# Designing a nanobody against CcmA

The target is the cell shape determination protein CcmA from Frondihabitans, and the sequence used here may represent one domain of it. The binding site combines the side chains of several strands, the loops beside them, and a proline-rich loop near the C-terminus.

Target sequence: MKKLSGAVSHPLVVEEPLVLTGTALRGALVCDGGSLDLRGAVADKLTIEPGGYVLLSGTCTGSIVVHPGALLEISGTVTGQISRNDGEVWAMAGATIGGRMVGSGGFFVEPDPSAPRAVDPPRFRIAGQGTLVDVVS

Starting nanobody (VHH): EVQLVESGGGVVQPGGSLRLSCAASGFTFLPIYMYWYRQAAGIERELIASINIFGDANYVDSVKGRFTISRDNSENTMYLQMNSLRAEDTGLYYCAAEALQRGGFRSYWGQGTLVTVSS

Predicted starting complex, target first:
Amino acid sequence: MKKLSGAVSHPLVVEEPLVLTGTALRGALVCDGGSLDLRGAVADKLTIEPGGYVLLSGTCTGSIVVHPGALLEISGTVTGQISRNDGEVWAMAGATIGGRMVGSGGFFVEPDPSAPRAVDPPRFRIAGQGTLVDVVS
Amino acid sequence: EVQLVESGGGVVQPGGSLRLSCAASGFTFLPIYMYWYRQAAGIERELIASINIFGDANYVDSVKGRFTISRDNSENTMYLQMNSLRAEDTGLYYCAAEALQRGGFRSYWGQGTLVTVSS
Repeated sequence: MKKLSGAVSHPLVVEEPLVLTGTALRGALVCDGGSLDLRGAVADKLTIEPGGYVLLSGTCTGSIVVHPGALLEISGTVTGQISRNDGEVWAMAGATIGGRMVGSGGFFVEPDPSAPRAVDPPRFRIAGQGTLVDVVS
Repeated sequence: EVQLVESGGGVVQPGGSLRLSCAASGFTFLPIYMYWYRQAAGIERELIASINIFGDANYVDSVKGRFTISRDNSENTMYLQMNSLRAEDTGLYYCAAEALQRGGFRSYWGQGTLVTVSS
């Protein structure tokens, strides 16, 4: 599995499975067929194109754009914003989006009935630009 | 056409081992998640292990230390190594996958392979 650590001072382009433990200072673009295991951080902008996938267990401080046919899963922290959500965005319980914790503190918590039951923590579908709504309900 | 085909089931004595395989075909992109489920008679189907596209595995407590999930992305095949088998492990074992396809993120299921643990 390809891994990238340290500071990345140019826009990161992801076209294949990649683990980022470092920091992408100038944003990341996840293309068709790209998969990003985001354990570290992305600043500026995170863009996910059709066929792209991001697992965000670290931090995104920038804006997030999710195109149709793209998937974003959030178990970590988004201190920036989801400025466009035209694809699939799921958050696990314990994730923090815009200072709000998914699964407690006023968020509606319901498991995704179509997902394998023991996906832990439960996934919650995100609608609009970071507004938390019911999972598939 | 997307297919998940399980193999490697059989009859084994308590304490024995089996290795299950799930061959995935017809996917546009590698499955993001793959899973093993099992179903014993009279019980709801239960997830027992998962593995993501990056190779991160998770297990339910009842199989931790005995079962090992793995995947070979170049062959698009998932495996379940089952050791120290017990009678309670008897059941129909299903492969499942979640993948990006035309029209969004979808779940897919295999037909199952039978594992019987008996004296």

Residues are numbered sequentially along each chain, not by an antibody scheme. Every structure and binding outcome here comes from prediction, and none has been measured.

At the start, the binder's I32 and Y33 in CDR1 and its I53 and F54 in CDR2 meet the target's strands. Binder Y35, Y37 and L47 face the C-terminal loop, while L100 and F105 in CDR3 lie against target L71. Each round alters the best design so far, called the reference, and is compared with it.

## 1. Positions 33 and 53

With Y to F at position 33 and I to F at position 53, the binder is predicted to hold more loosely than the reference. Binder Y33 hydrogen-bonds to target E73, and binder I53 rests on target S35 and Y53. The variant cannot be placed reliably. Losing the hydroxyl or crowding in a ring could each be responsible, and the starting design remains the reference.

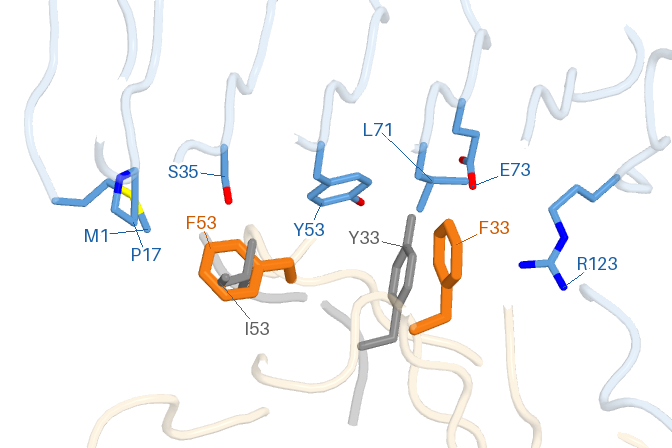
Y to F at position 33 and I to F at position 53, with old side chains gray, new ones orange, and target residues, including S35, Y53 and E73, blue. Dashes in these pictures mark polar contacts in a single prediction; a bond that most other predictions lack is treated as absent in the text.

## 2. Position 58

N to K at position 58 leaves a much stronger predicted binder. In CDR2, N58 has no consistent partner, whereas K58 lies against target V119 and D120 and forms a salt bridge with D120. The longer, positively charged side chain probably reaches a loop that asparagine cannot hold. K58 is carried forward.

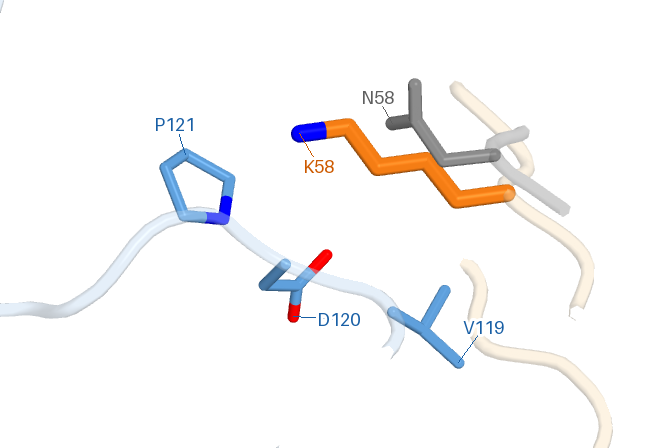
N to K at position 58, beside target V119, D120 and P121.

## 3. Positions 29 and 105

Within the binder, changing F to N at position 29 and F to Y at position 105 greatly increases predicted affinity. F29 lies against target D32, G33 and G51, while N29 hydrogen-bonds to D32. Y105 keeps the ring's contacts with target L71 and W90 and adds a hydrogen bond to R117. Both substitutions give a charged target residue a polar partner, a plausible benefit, though their shares cannot be separated. Both join the reference.

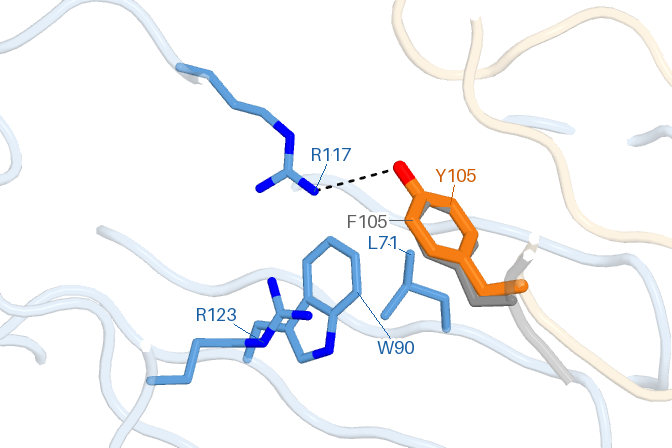
F to Y at position 105, with target L71, W90, R117 and R123.

## 4. Positions 29 and 53

Consider N to K at position 29 with I to Y at position 53, a pair expected to worsen binding sharply. Binder N29 hydrogen-bonds to target D32, and binder I53 fits against target P17, S35 and Y53. No dependable bound structure emerges for the variant, which is dropped. Lysine may be too long despite its complementary charge, or tyrosine too bulky for the space that isoleucine fills.

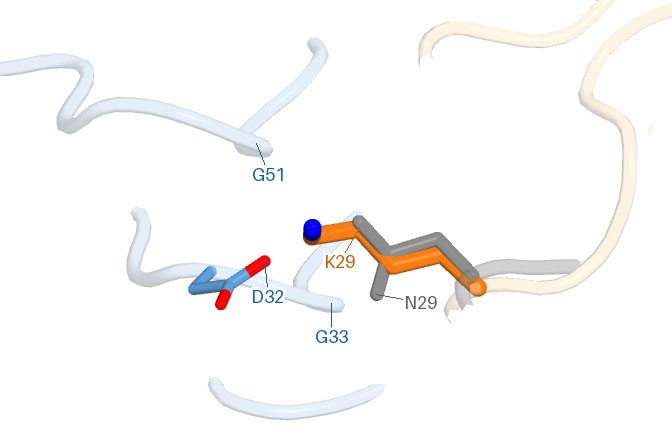
N to K at position 29, laid onto the earlier design's pose near target D32, G33 and G51.

## 5. Positions 32 and 58

With I to F at position 32 and K to I at position 58, modelled binding is far looser, and the reference stands. Binder I32 leans on target Y53, and K58, in the current reference, on target P116. The variant's placement is uncertain. A ring may crowd target Y53, and isoleucine gives up lysine's reach and charge, but neither effect is isolated.

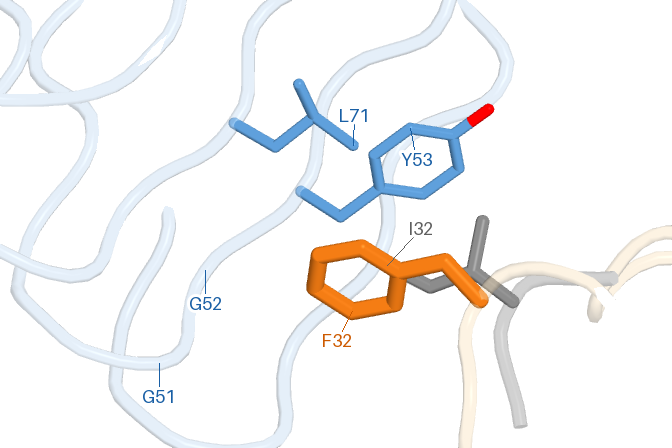
I to F at position 32, with target G51, G52, Y53 and L71.

## 6. Position 54

F to R at position 54 leaves a far weaker binder in the prediction and is not kept. F54 spreads across target M1, S35, L36, D37, Y53 and L55, whereas the arginine variant has no trustworthy pose. Although arginine could pair with target D37, the patch seems to need a flat, nonpolar ring more than a countercharge.

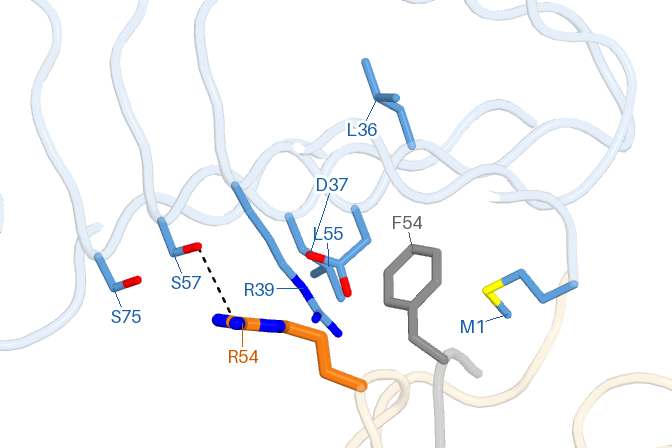
F to R at position 54, with target residues including M1, D37, R39 and L55.

## 7. Positions 101 and 105

Within CDR3, changing Q to N at position 101 and Y to L at position 105 increases computed affinity. Q101 has no regular partner, and N101 just grazes target G51 and G69. L105 gives up tyrosine's packing and hydrogen bond, only brushing target L71 and R117.

These local contacts do not explain the gain, which may come from a resettling of the interface. Binder N29 now meets target G33, binder S50 hydrogen-bonds to the backbone of target R117, and binder L100 reaches target G52, although a salt bridge from binder D56 to target R39 is lost. Both substitutions are carried forward.

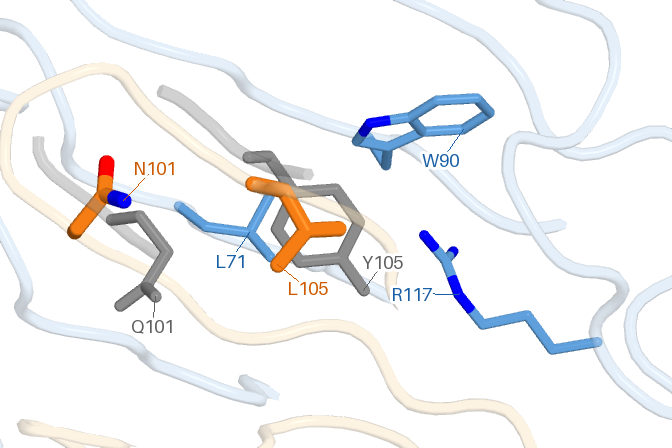
Y to L at position 105 and Q to N at position 101, with target L71, W90 and R117.

## 8. Position 56

Consider D to H at position 56, which is predicted to leave binding about the same. Binder D56 sits near the like charge of target D37, while H56 hydrogen-bonds to it, and binder V60 gains contact with target P116. The chemistry looks more favorable, so the contacts do not account for the tie. D56 stays.

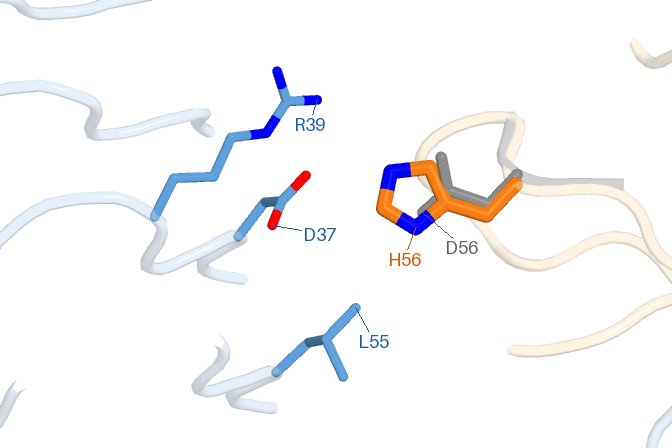
D to H at position 56, beside target D37, R39 and L55.

## 9. Position 105

With L to N at position 105, predicted binding is on par with the reference. Faint contacts with target L71 and R117 give way to faint ones with E88 and W90, and binder E98 loses its hold on target V119 and D120. Neither side chain at 105 appears to contribute much directly, and L105 is retained.

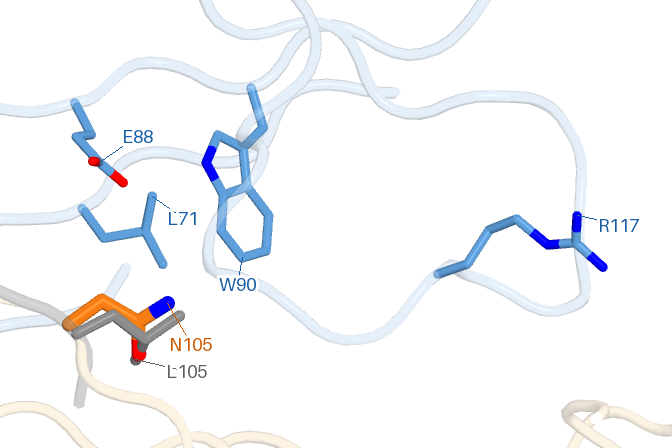
L to N at position 105, with target L71, E88, W90 and R117.

## 10. Position 101

N to S at position 101 leaves an about equally good binder in the model. Asparagine skims target G51 and G69, and serine skims only G69. Exchanging small polar residues at the rim probably disturbs little, and the reference is unchanged.

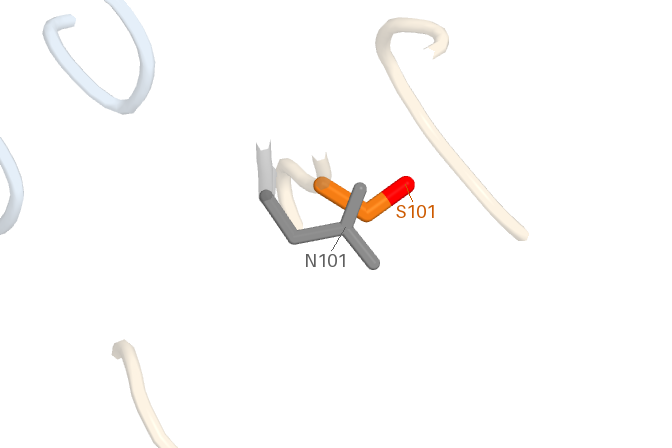
N to S at position 101, with no target residue near enough to draw.

## 11. Positions 35 and 102

Within the binder, changing Y to W at position 35 and R to L at position 102 decreases predicted affinity. Y35 lies along target R117, A118 and V119, hydrogen-bonding to R117 and the A118 backbone, while binder R102 rests on target P50. Neither replacement keeps a stable contact. Binder L47 and S50 also lose contacts with the C-terminal loop, and a regained salt bridge between binder D56 and target R39 apparently cannot compensate. Neither substitution is kept.

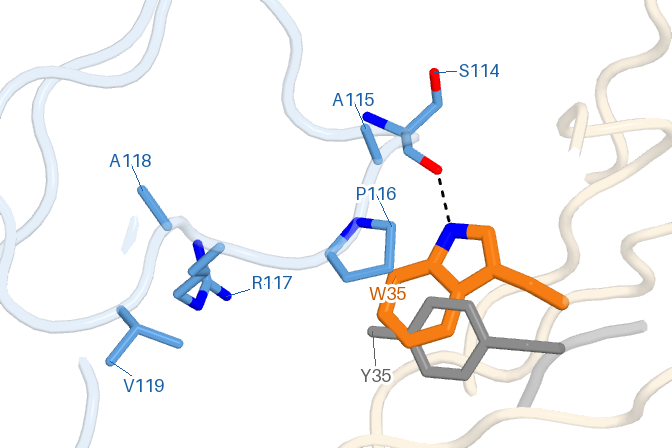
Y to W at position 35, beside the target loop from S114 to V119.

## 12. Position 100

Consider L to K at position 100, which is expected to worsen binding greatly. L100 covers target G51, G52, Y53 and L71, while K100 keeps only G51. A branched hydrocarbon suits this largely nonpolar patch, where lysine probably both fits poorly and brings a charge with no partner. L100 stays.

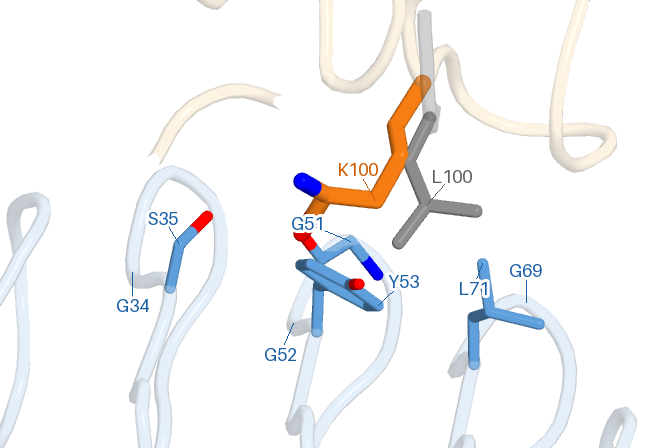
L to K at position 100, with target residues including G51, G52, Y53 and L71.

## 13. Positions 54 and 58

With F to R at position 54 and K to N at position 58, the binder is computed to be far looser than the reference. The pose shifts. R54 forms a salt bridge with target D37 and a hydrogen bond to S57, but lies near the positive R39 and keeps only L55 of the ring's packing partners. N58 trades lysine's contacts with target P116 and the P113 backbone for V119, D120 and P121. Rounds 2 and 6 suggest that both substitutions carry a cost, and both are dropped.

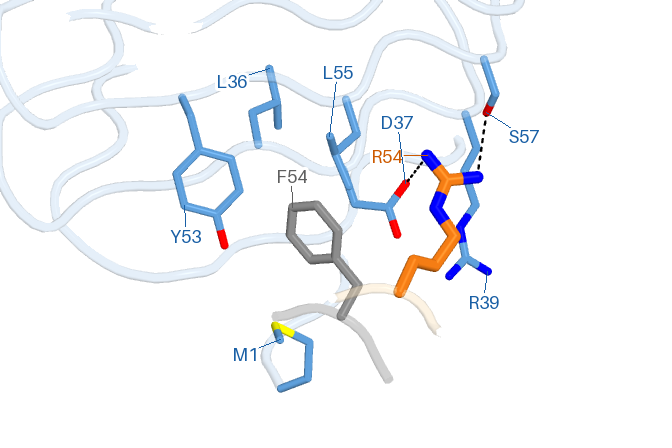
F to R at position 54, with target residues including D37, R39, L55 and S57.

## 14. Positions 104 and 107

G to K at position 104 with S to G at position 107 leaves a weaker predicted binder. The original residues lightly touch target G69 and V119 respectively, and their replacements have no lasting contacts. Binder N29, L47 and L100 also lose some packing. Moving a glycine may alter the shape CDR3 prefers, with effects beyond the loop. The reference stands.

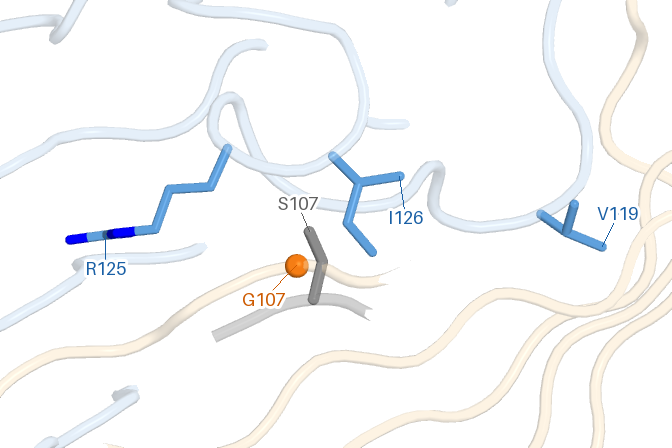
S to G at position 107, with target V119, R125 and I126.

## 15. Positions 32 and 54

Within the binder, changing I to F at position 32 and F to W at position 54 sharply decreases modelled affinity. Both original residues press on target Y53, with F54 also covering the surrounding strands. The variant has no reliable placement and is set aside. Enlarging side chains around the same tyrosine may overfill the site, although either substitution could be enough.

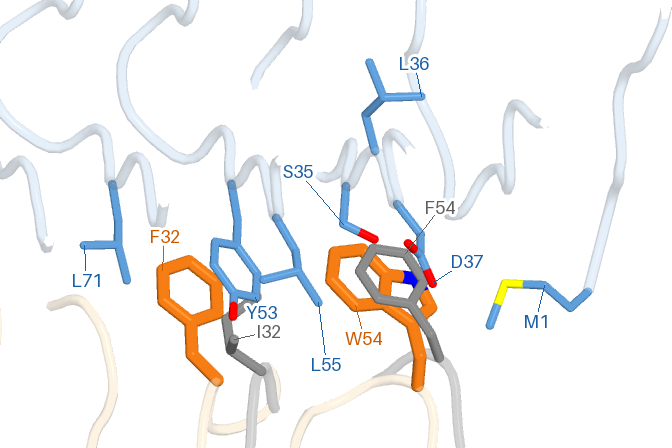
F to W at position 54 and I to F at position 32, with target residues including S35, Y53 and L55.

## 16. Position 101

Consider N to L at position 101, which is expected to make little difference to binding. Leucine, like asparagine, only brushes target G51 and G69. Together with round 10, this suggests that polarity matters little here. N101 is retained.

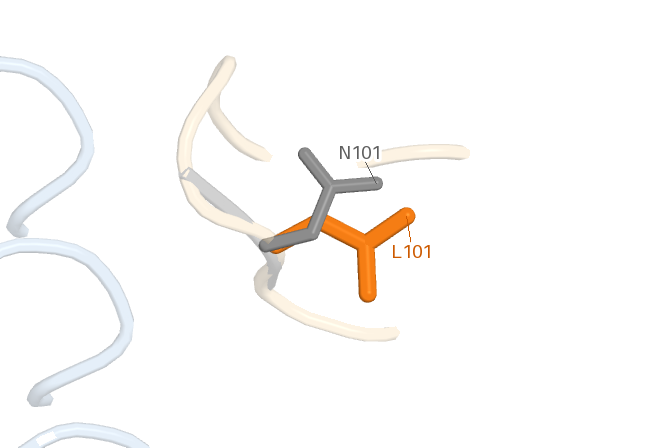
N to L at position 101, with no target residue close enough to show.

## 17. Positions 29 and 101

With N to H at position 29 and N to Q at position 101, predicted binding is looser, and the reference is unchanged. H29 preserves the hydrogen bond to target D32 and the contact with G33, while Q101 loses the light touch on target G51 and G69. Binder L100 comes away from target G52 and Y53, and binder E98 from target V119. These indirect losses may explain the decline, but cannot be assigned to either substitution.

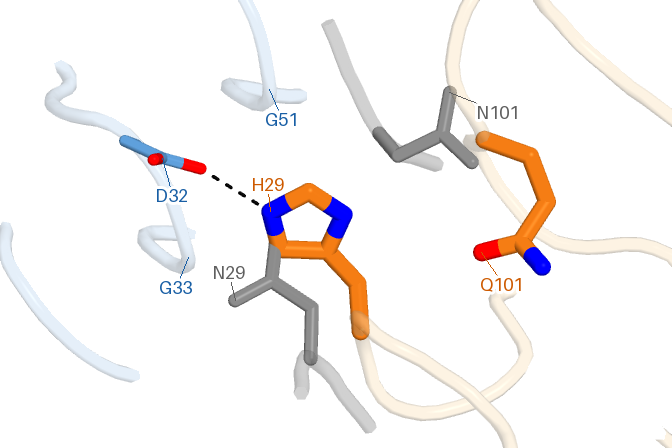
N to H at position 29 and N to Q at position 101, with target D32, G33 and G51.

## 18. Position 58

K to I at position 58 leaves a weaker binder in the prediction. I58 still rests on target P116, but its side chain cannot make lysine's hydrogen bond to the P113 backbone. The bond from binder S50 to the target R117 backbone also disappears. Lysine's charged tip therefore seems to matter beyond its hydrocarbon stem, and K58 stays.

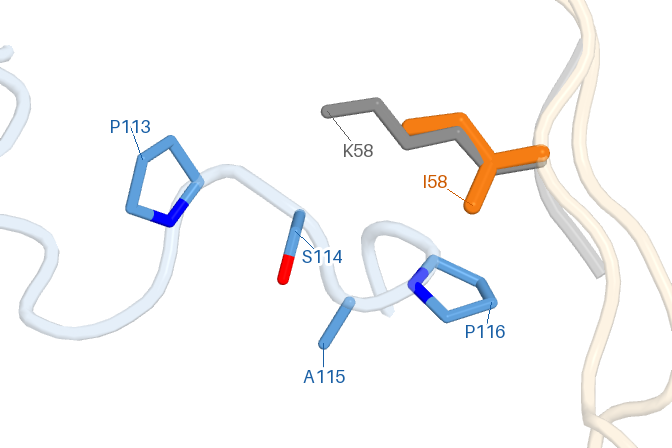
K to I at position 58, beside target P113, S114, A115 and P116.

## What the predictions favor

The best design overall is the one from round 7. It carries F to N at position 29, N to K at position 58, Q to N at position 101 and F to L at position 105. Its interface is modelled with confidence, and it is predicted to bind far better than the start.

Final sequence: EVQLVESGGGVVQPGGSLRLSCAASGFTNLPIYMYWYRQAAGIERELIASINIFGDAKYVDSVKGRFTISRDNSENTMYLQMNSLRAEDTGLYYCAAEALNRGGLRSYWGQGTLVTVSS

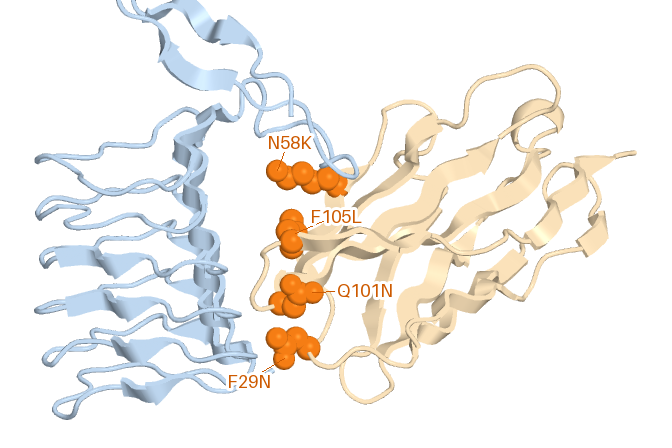
The whole final complex, with the target pale blue, the binder pale orange, and side chains that differ from the start as orange spheres.

Around target Y53, the predictions favor closely fitted nonpolar side chains. The clearest cases are binder F54 and L100, where a single change to a positive residue is very costly. Binder I32 and I53 complete this cluster, and Y33 offers a hydroxyl to target E73. Every variant with a ring at binder position 32 or 53 fares worse, though each also carries another substitution.

Along the target's loops, the predictions favor hydrogen-bonding side chains. Lysine at binder position 58 has the most direct support. Binder Y35, Y37, S50 and E98 also bond to the backbone of the C-terminal loop, and E98 pairs with target R117. Binder N29 supplies a small polar partner for target D32.

Binder positions 56, 101 and 105 tolerate some variety. What the predictions disfavor is charge or extra bulk in the nonpolar cluster, and changes that pull L100 from its patch or loosen the binder's hydrogen bonds from Y35, S50 and K58 to the target's C-terminal loop.